Engineer: The target is the XisI protein from Cyanophyceae: MEPQPSTSLTQHIQPNEMVPIEICQQAIIETLLESIPVNLIPDTLQVVSVFDRQRDRYQLLCQGWVKEEKRVFYPVIHIEIIHGKVWIQHNQSDLDIGEALSNHGIPKSQIVLGLYPPSIRQLNPTYAVQH

The starting minibinder, 79 residues long, is: SRKIERLFRLMNALDWVLGAFEQYDIPIDVDEIIALVAAGDVEALRSRFREKLRDHPEVAPEIEHKADRLIEFIREFRQ

A model of the two together, with the target as the first chain:
């Protein structure tokens, strides 16, 4: 069985640089469940989780009614795994999600600040830009 | 760098506050708020937010908390 000939791959894999998808999934779920960001929302609203491990889409939603007149329904946080990287796609909270994910074992170099365009992501080299 | 980290915290807090106005359908002049943040005019920001929230007591405590956090990060960024 031959090595992959189409790349200049050195065959050294550094597990400390990228963690496997199962670790990412667990870290995302733990982070989101610990991070429900509400002390002052109206009691007619509720934050619920929607976790799709098959397609790697993880979301907290806020839903309910204000004054029985205004339907409230919006994503609080939305995270995806795309090509082995963890994408923070939306953050309507005061949580530093990149830091929180890192505390659950995902290296920041495996996290993409997807809520910003690439030109803005490049200003913060702690995180990956894409891929 | 420390300045970049403060910038990203400030950007997130701004999105958080403006998002709350959007989620509750409370009209606000986004370009004006951005200009006030860029100028660091925290008293004008407080006044503008208080004006817009006068008729929305059910959500005002939540948004005022977010506004206080935004003002905190404006001050930190400008140090």
């Amino acid at each position: 069985m031959e090595p992959q000939p189409s790349t200049s791959l050195t065959q050294h894999i550094q597990p400390n640089e990228m963690v496997p998808i199962e670790i990412c999934q667990q870290a995302i779920i733990e982070t989101l469940l610990e991070s429900i960001p509400v002390n002052l929302i109206p009691d007619t609203l509720q934050v619920v989780s929607v976790f799709d491990r098959q397609r790697d889409r993880y979301q907290l939603l806020c839903q309910g009614w204000v004054k029985e007149e205004k339907r409230v329904f919006y994503p609080v946080i939305h995270i995806e795994i795309i090509h082995g990287k963890v994408w923070i796609q939306h953050n309507q909270s005061d949580l530093d999600i990149g830091e929180a994910l890192s505390n659950h074992g995902i290296p920041k170099s495996q996290i993409v600040l997807g809520l910003y365009p690439p030109s803005i992501r490049q200003l913060n080299p702690t995180y990956a830009v894409q891929h | 760098s420390r300045k970049i980290e403060r910038l990203f915290r400030l950007m997130n807090a701004l999105d958080w506050v403006l998002g709350a106005f959007e989620q509750y359908d409370i009209p606000i002049d986004v370009d004006e708020i951005i200009a006030l943040v860029a100028a660091g005019d925290v008293e004008a920001l407080r006044s503008r937010f208080r004006e817009k929230l006068r008729d929305h007591p059910e959500v005002a405590p939540e948004i005022e908390h977010k506004a206080d956090r935004l003002i905190e990060f404006i001050r930190e960024f400008r140090q």

Where do they meet?

Analyst: The binder's first helix carries Ile4, Phe8 and Met11 onto a largely hydrophobic target patch around Tyr116 and Leu123. Further along, its Asn12 and Trp16 meet the polar target stretch from Asn91 to Asp94, and its Tyr24 lies against the target's Leu45, Val66 and Val72. The binder's fourth helix reaches the target's Leu40, Ile41 and Asp94. All structures and binding effects here are model predictions, so experiments might show something different.

Engineer: Each step changes the incumbent, the best design so far. What does N12H do?

Analyst: Predicted binding is about the same, so the start remains the incumbent. Like asparagine, histidine on the first helix hydrogen-bonds to the target's Asn91 and the backbone of Ser93, and its ring adds packing against Asn91. Elsewhere, binder Arg69 loses its salt bridge to target Asp94.

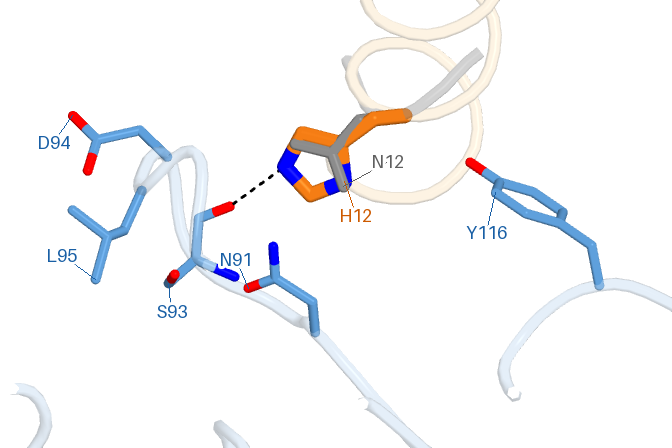
N12H near target Asn91 and Ser93, with the old side chain gray, the new one orange and target residues blue. Dashes in these pictures mark polar contacts in a single prediction; the text goes by what most predictions agree on, which may be fewer bonds.

Engineer: What about Y24F?

Analyst: It is predicted to be harmless, but no gain, and Tyr24 stays. Phenylalanine covers the same target residues, Leu45, Val66 and Val72, which suggests that the ring does the work at this stage and the hydroxyl adds little.

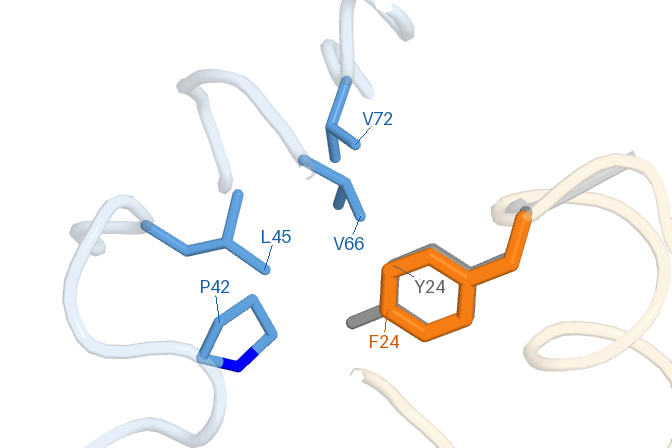
Y24F beside target Leu45, Val66 and Val72.

Engineer: And W16N?

Analyst: Predicted affinity increases, and this becomes the incumbent. Tryptophan lays a bulky ring across the target's Gln92, Ser93 and Asp94. Asparagine keeps the backbone hydrogen bond to Gln92 and adds bonds to Gln92, Asp94 and the Ser93 backbone. A small amide probably suits this polar loop better. Binder His65 also gains a hydrogen bond to target Asp94, although binder Asn12 loses its bonds to the target.

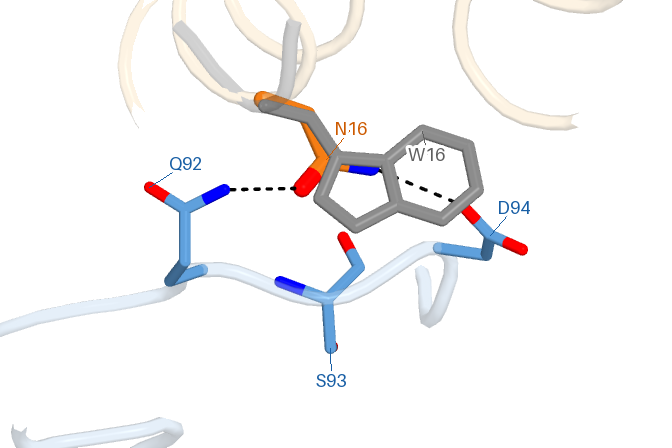
W16N at target Gln92, Ser93 and Asp94.

Engineer: How does F73A fare?

Analyst: The predicted effect is neutral, and it is not kept. Neither residue at this fourth-helix position holds a steady contact with the target. Binder Asn16 trades its side-chain bonds to target Gln92 and Asp94 for packing on Gln92, so those bonds can evidently come and go at little cost.

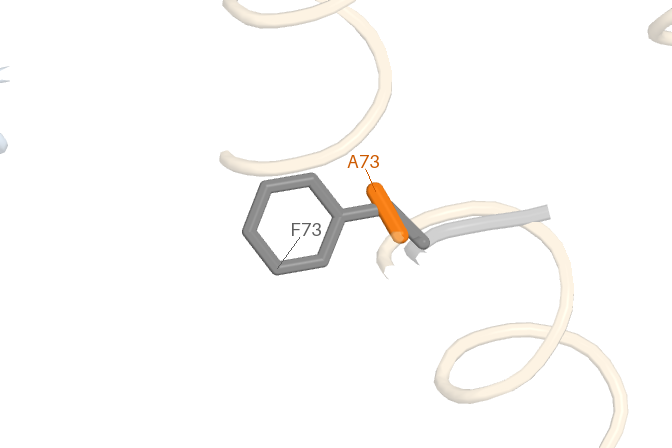
F73A, with no target residue near enough to draw.

Engineer: What happens with F8L?

Analyst: The design is far less likely to bind, by the model, so Phe8 stays. Its ring spans the target's Leu113, Tyr116, Ile120, Leu123 and Asn124. Leucine reaches only Tyr116, with packing and a backbone hydrogen bond, and binder Met11 loses its hold on that tyrosine. The patch appears to need the breadth of a ring, beyond hydrophobicity alone.

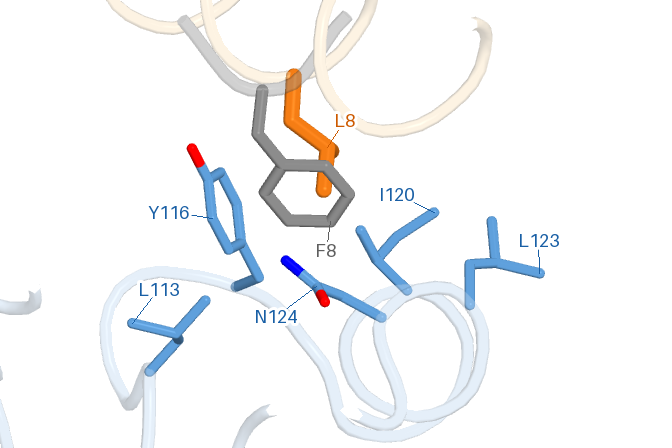
F8L among target Leu113, Tyr116, Ile120, Leu123 and Asn124.

Engineer: And E62R, on the fourth helix?

Analyst: Predicted binding is weaker, and the change is dropped. Glutamate rests against target Ile41, whereas arginine only brushes the target's Leu40, Pro42, Leu45, Cys62 and Tyr74. Binder His65 also comes off target Leu40. A long, positively charged side chain probably fits poorly on this mostly nonpolar surface.

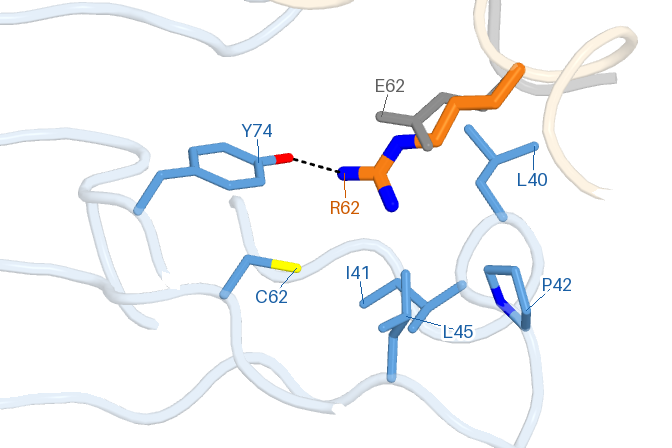
E62R near target Leu40, Ile41, Pro42 and Tyr74.

Engineer: What does N12H do with Asn16 in place?

Analyst: Here it is predicted to be helpful, making W16N+N12H the incumbent. Binder Asn12 now only grazes the target's Leu115 and Tyr116. Histidine restores the hydrogen bonds to target Asn91 and the Ser93 backbone, and packs against Asn91. That may explain the different outcome: earlier it replaced existing bonds, while here it supplies missing ones.

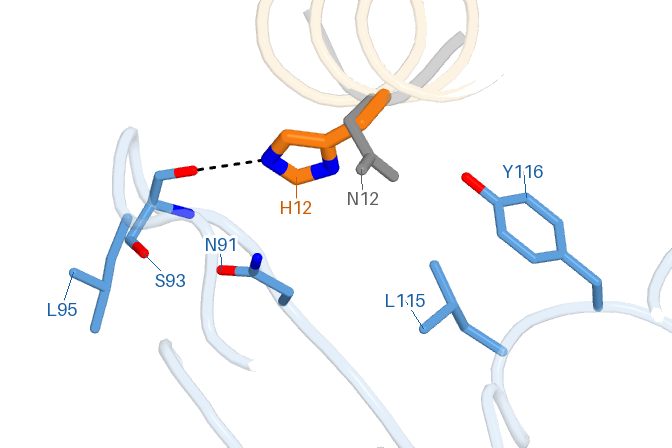
N12H near target Asn91, Ser93, Leu115 and Tyr116.

Engineer: What about A20V?

Analyst: The predicted effect is negative, so Ala20 stays. Both residues make only glancing contact with target Gln92, which explains little. However, binder Asn16, a helical turn away, loses its packing on target Ser93 and its bond to Asp94, and binder Glu62 leaves target Ile41. The branched side chain may disturb how the helix sits.

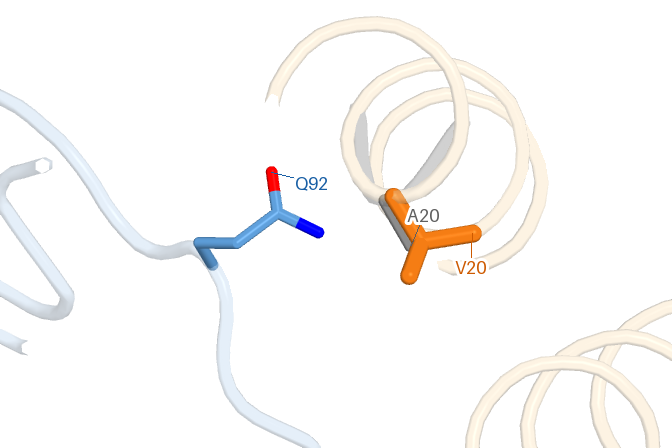
A20V beside target Gln92.

Engineer: And F73A on this incumbent?

Analyst: Predicted affinity is essentially unchanged, and Phe73 remains. Again the position has no lasting contact with the target, and this time no other contacts shift.

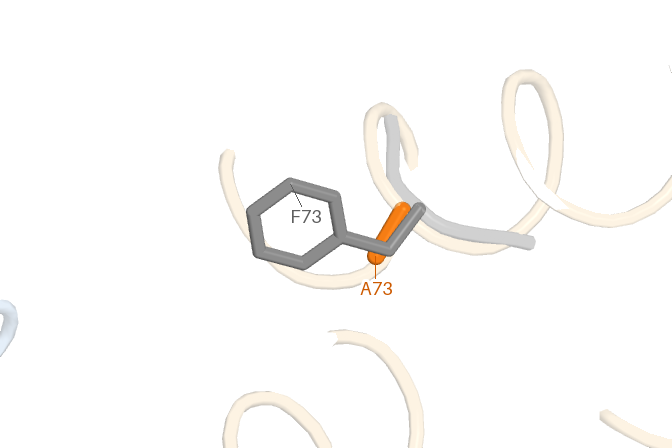
F73A, with no target residue within drawing range.

Engineer: How about D55A?

Analyst: By the model, the design is about as likely to bind as before, and the incumbent stands. This binder loop residue only skims target Lys67, as aspartate or alanine. With no salt bridge to lose, the charge seems dispensable.

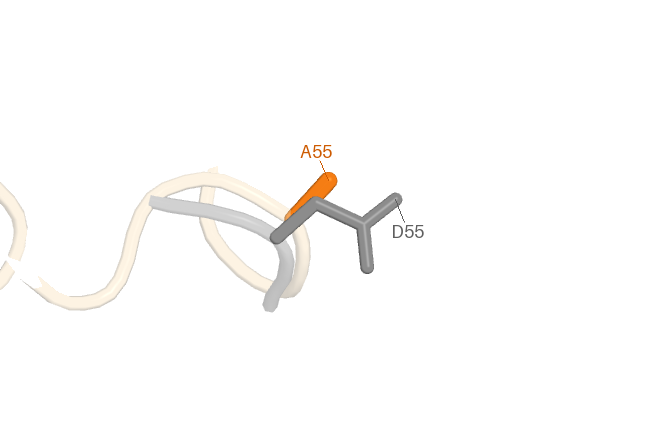
D55A, with no target residue close enough to show.

Engineer: What does M11V do?

Analyst: Predicted affinity decreases, so methionine stays. It extends from the first helix to pack against target Tyr116, which the shorter valine scarcely reaches. No other contacts change, so lost reach is the likely cause.

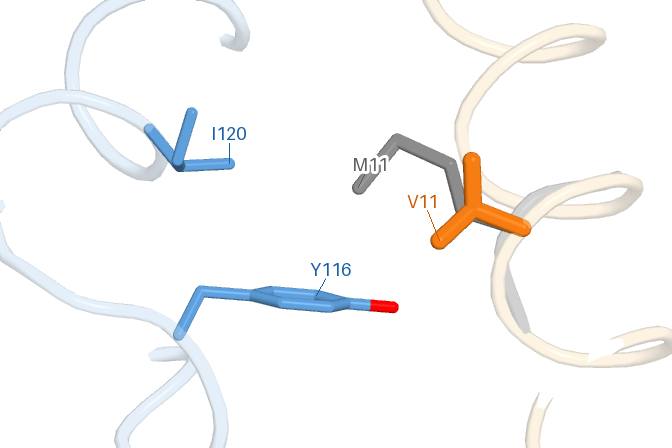
M11V near target Tyr116 and Ile120.

Engineer: And E62M?

Analyst: Predicted binding is stronger, and the incumbent becomes W16N+N12H+E62M. Methionine packs on the target's Leu40 and Ile41, as glutamate does in the previous incumbent, but without holding a charge against them. That probably explains why it does better than both glutamate and arginine. Binder Tyr24 also gains packing and a hydrogen bond with target Tyr74, and binder Val59 settles against target Pro42.

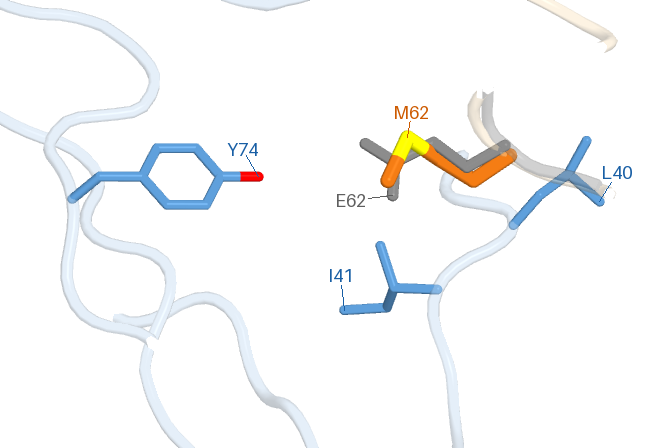
E62M by target Leu40, Ile41 and Tyr74.

Engineer: What comes of R69H?

Analyst: The predicted effect is negligible, and it is not adopted. Binder Arg69, on the fourth helix, is by now only in light contact with target Asp94. Histidine packs against that residue, but a ring beside a carboxylate apparently adds little.

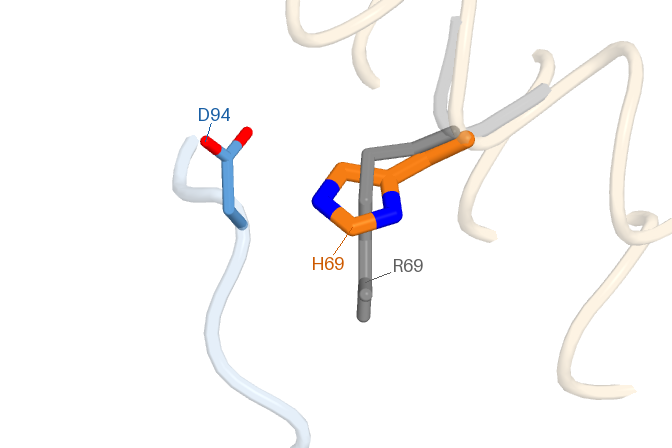
R69H beside target Asp94.

Engineer: What about N16M?

Analyst: Predicted affinity decreases sharply, so Asn16 stays. Methionine packs along the target's Gln92, Ser93 and Asp94, and its backbone bonds to Gln92. But it cannot reproduce asparagine's hydrogen bonds to Asp94 and the Ser93 backbone, and binder Lys66 loses the salt bridge it makes with Asp94 in the incumbent. Covering these polar groups without satisfying them is probably costly.

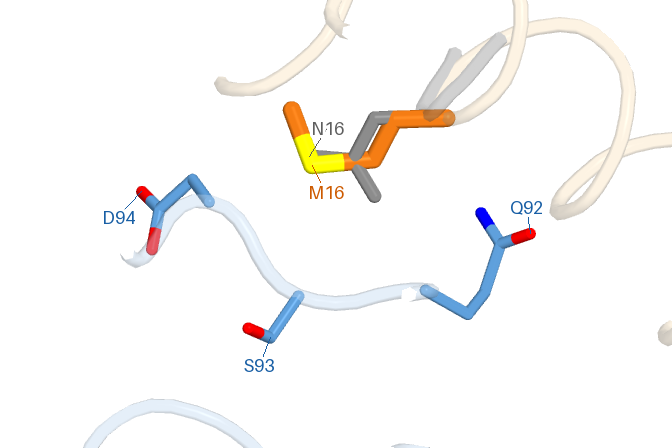
N16M at target Gln92, Ser93 and Asp94.

Engineer: And R9L?

Analyst: It is predicted to be harmless, without improving on the incumbent, so Arg9 remains. Arginine on the first helix hardly meets target Asp96. Leucine packs against it, but offers an acidic group no chemical partner. Binder Val59 also slips off target Pro42.

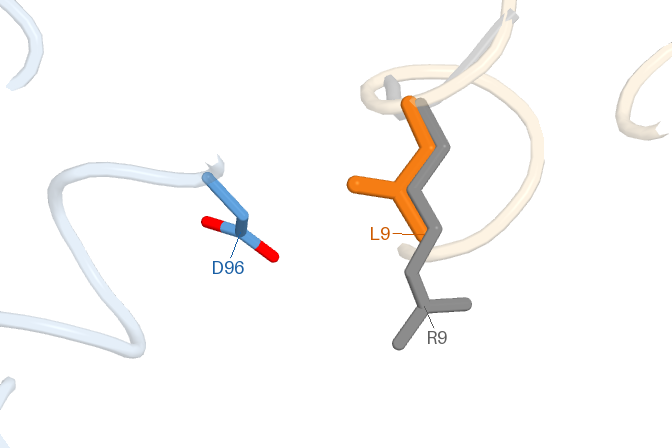
R9L beside target Asp96.

Engineer: How does R69Y fare?

Analyst: Predicted binding holds level, and Arg69 stays. Like histidine, tyrosine turns a faint contact with target Asp94 into packing, while binder Val59 loses target Pro42. The position seems tolerant, with neither ring favored.

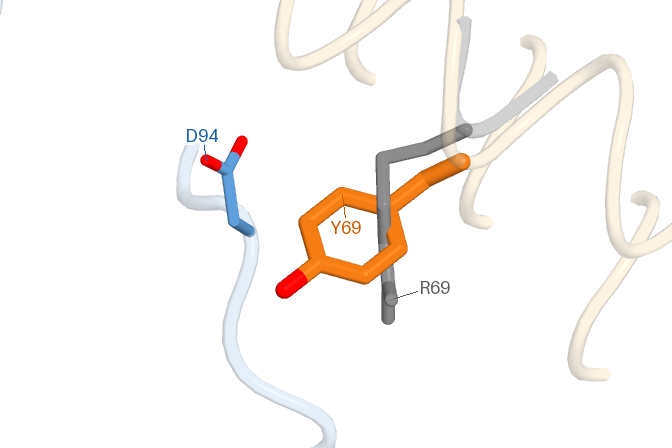
R69Y beside target Asp94.

Engineer: What does K66G do?

Analyst: It is predicted to be harmful and is dropped. Glycine removes the salt bridge from the fourth helix to target Asp94. Binder Asn16 also loses its bond to Asp94, and binder Tyr24 its packing on target Tyr74. The missing charge is a plausible cause, but glycine also tends to destabilize helices, and this step cannot separate the two.

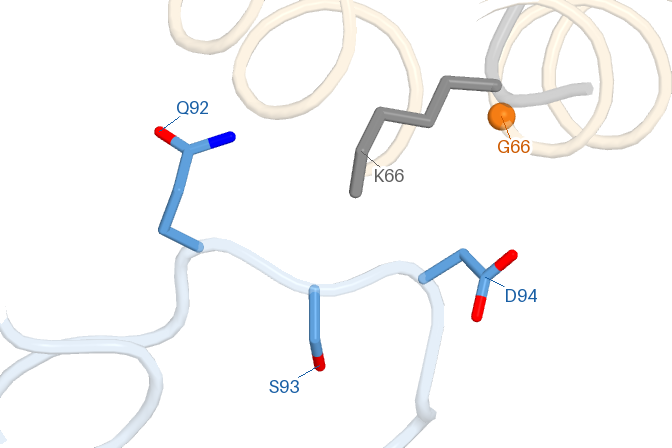
K66G near target Gln92, Ser93 and Asp94.

Engineer: And D15N?

Analyst: Predicted affinity barely moves, and the incumbent stands. Aspartate on the first helix just brushes target Gln92, and asparagine brushes Gln92 and Tyr116, so the charge seems unimportant. Binder His12 loses its bond to target Asn91 without evident cost, a caution against crediting that bond alone for histidine's benefit.

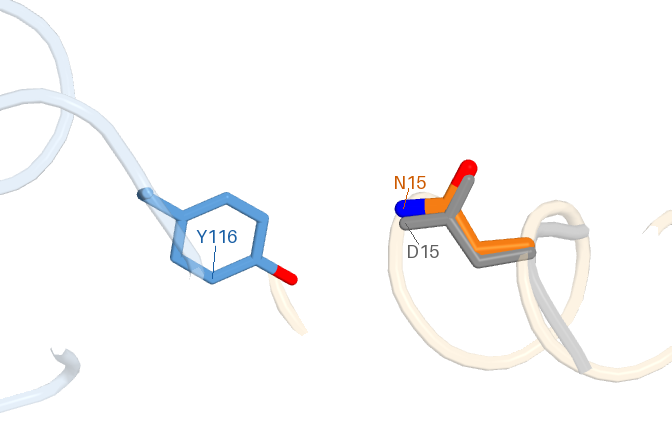
D15N near target Tyr116.

Engineer: What about N16L?

Analyst: The predicted effect is strongly negative, and Asn16 stays. Leucine is close to asparagine in size and packs on the target's Gln92, Ser93 and Asp94, but forms no hydrogen bonds with them. The salt bridge from binder Lys66 to Asp94 disappears again. Alongside tryptophan and methionine, this suggests that the loop wants a compact polar partner, and that small size alone is not enough.

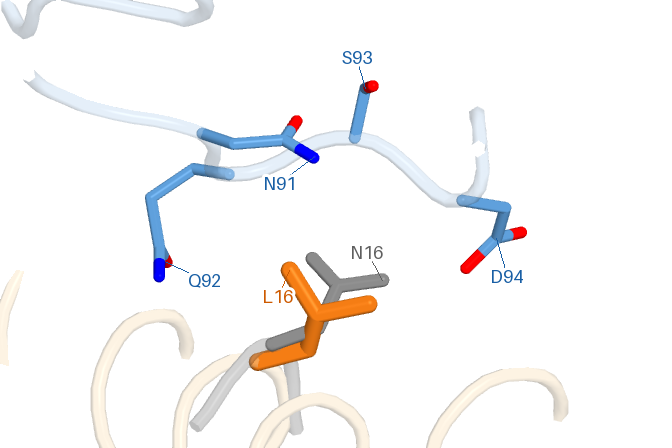
N16L near target Asn91, Gln92, Ser93 and Asp94.

Engineer: Which design is best overall?

Analyst: The one carrying N12H+W16N+E62M. By the model it is far more likely to bind than the start, and its interface is predicted with confidence. Its sequence is: SRKIERLFRLMHALDNVLGAFEQYDIPIDVDEIIALVAAGDVEALRSRFREKLRDHPEVAPMIEHKADRLIEFIREFRQ

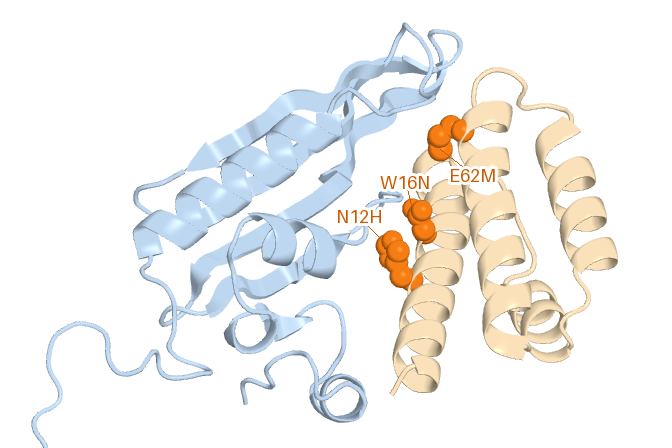
The whole final complex, with the target pale blue, the binder pale orange and side chains that differ from the start as orange spheres.

Engineer: So what does this target want from a binder?

Analyst: The predictions favor hydrophobic side chains on its nonpolar patches and hydrogen-bonding ones at the Asn91 to Asp94 stretch. For the patch around target Tyr116, that means a broad aromatic at binder position 8 and a long side chain such as methionine at 11. For the target's Leu40 and Ile41, it means uncharged methionine at 62. A ring at binder position 24 covers the target's Leu45, Val66 and Val72, with tyrosine and phenylalanine comparable on the starting design.

At the polar stretch, the predictions favor asparagine at binder position 16, histidine at 12 once that asparagine is present, and lysine at 66 to pair with target Asp94. Binder positions 9, 15, 55, 69 and 73 tolerate the changes tried but gain nothing from them. The predictions argue against shortening the side chains at 8 or 11, and against valine at 20, arginine at 62, glycine at 66 and, especially, a nonpolar side chain at 16.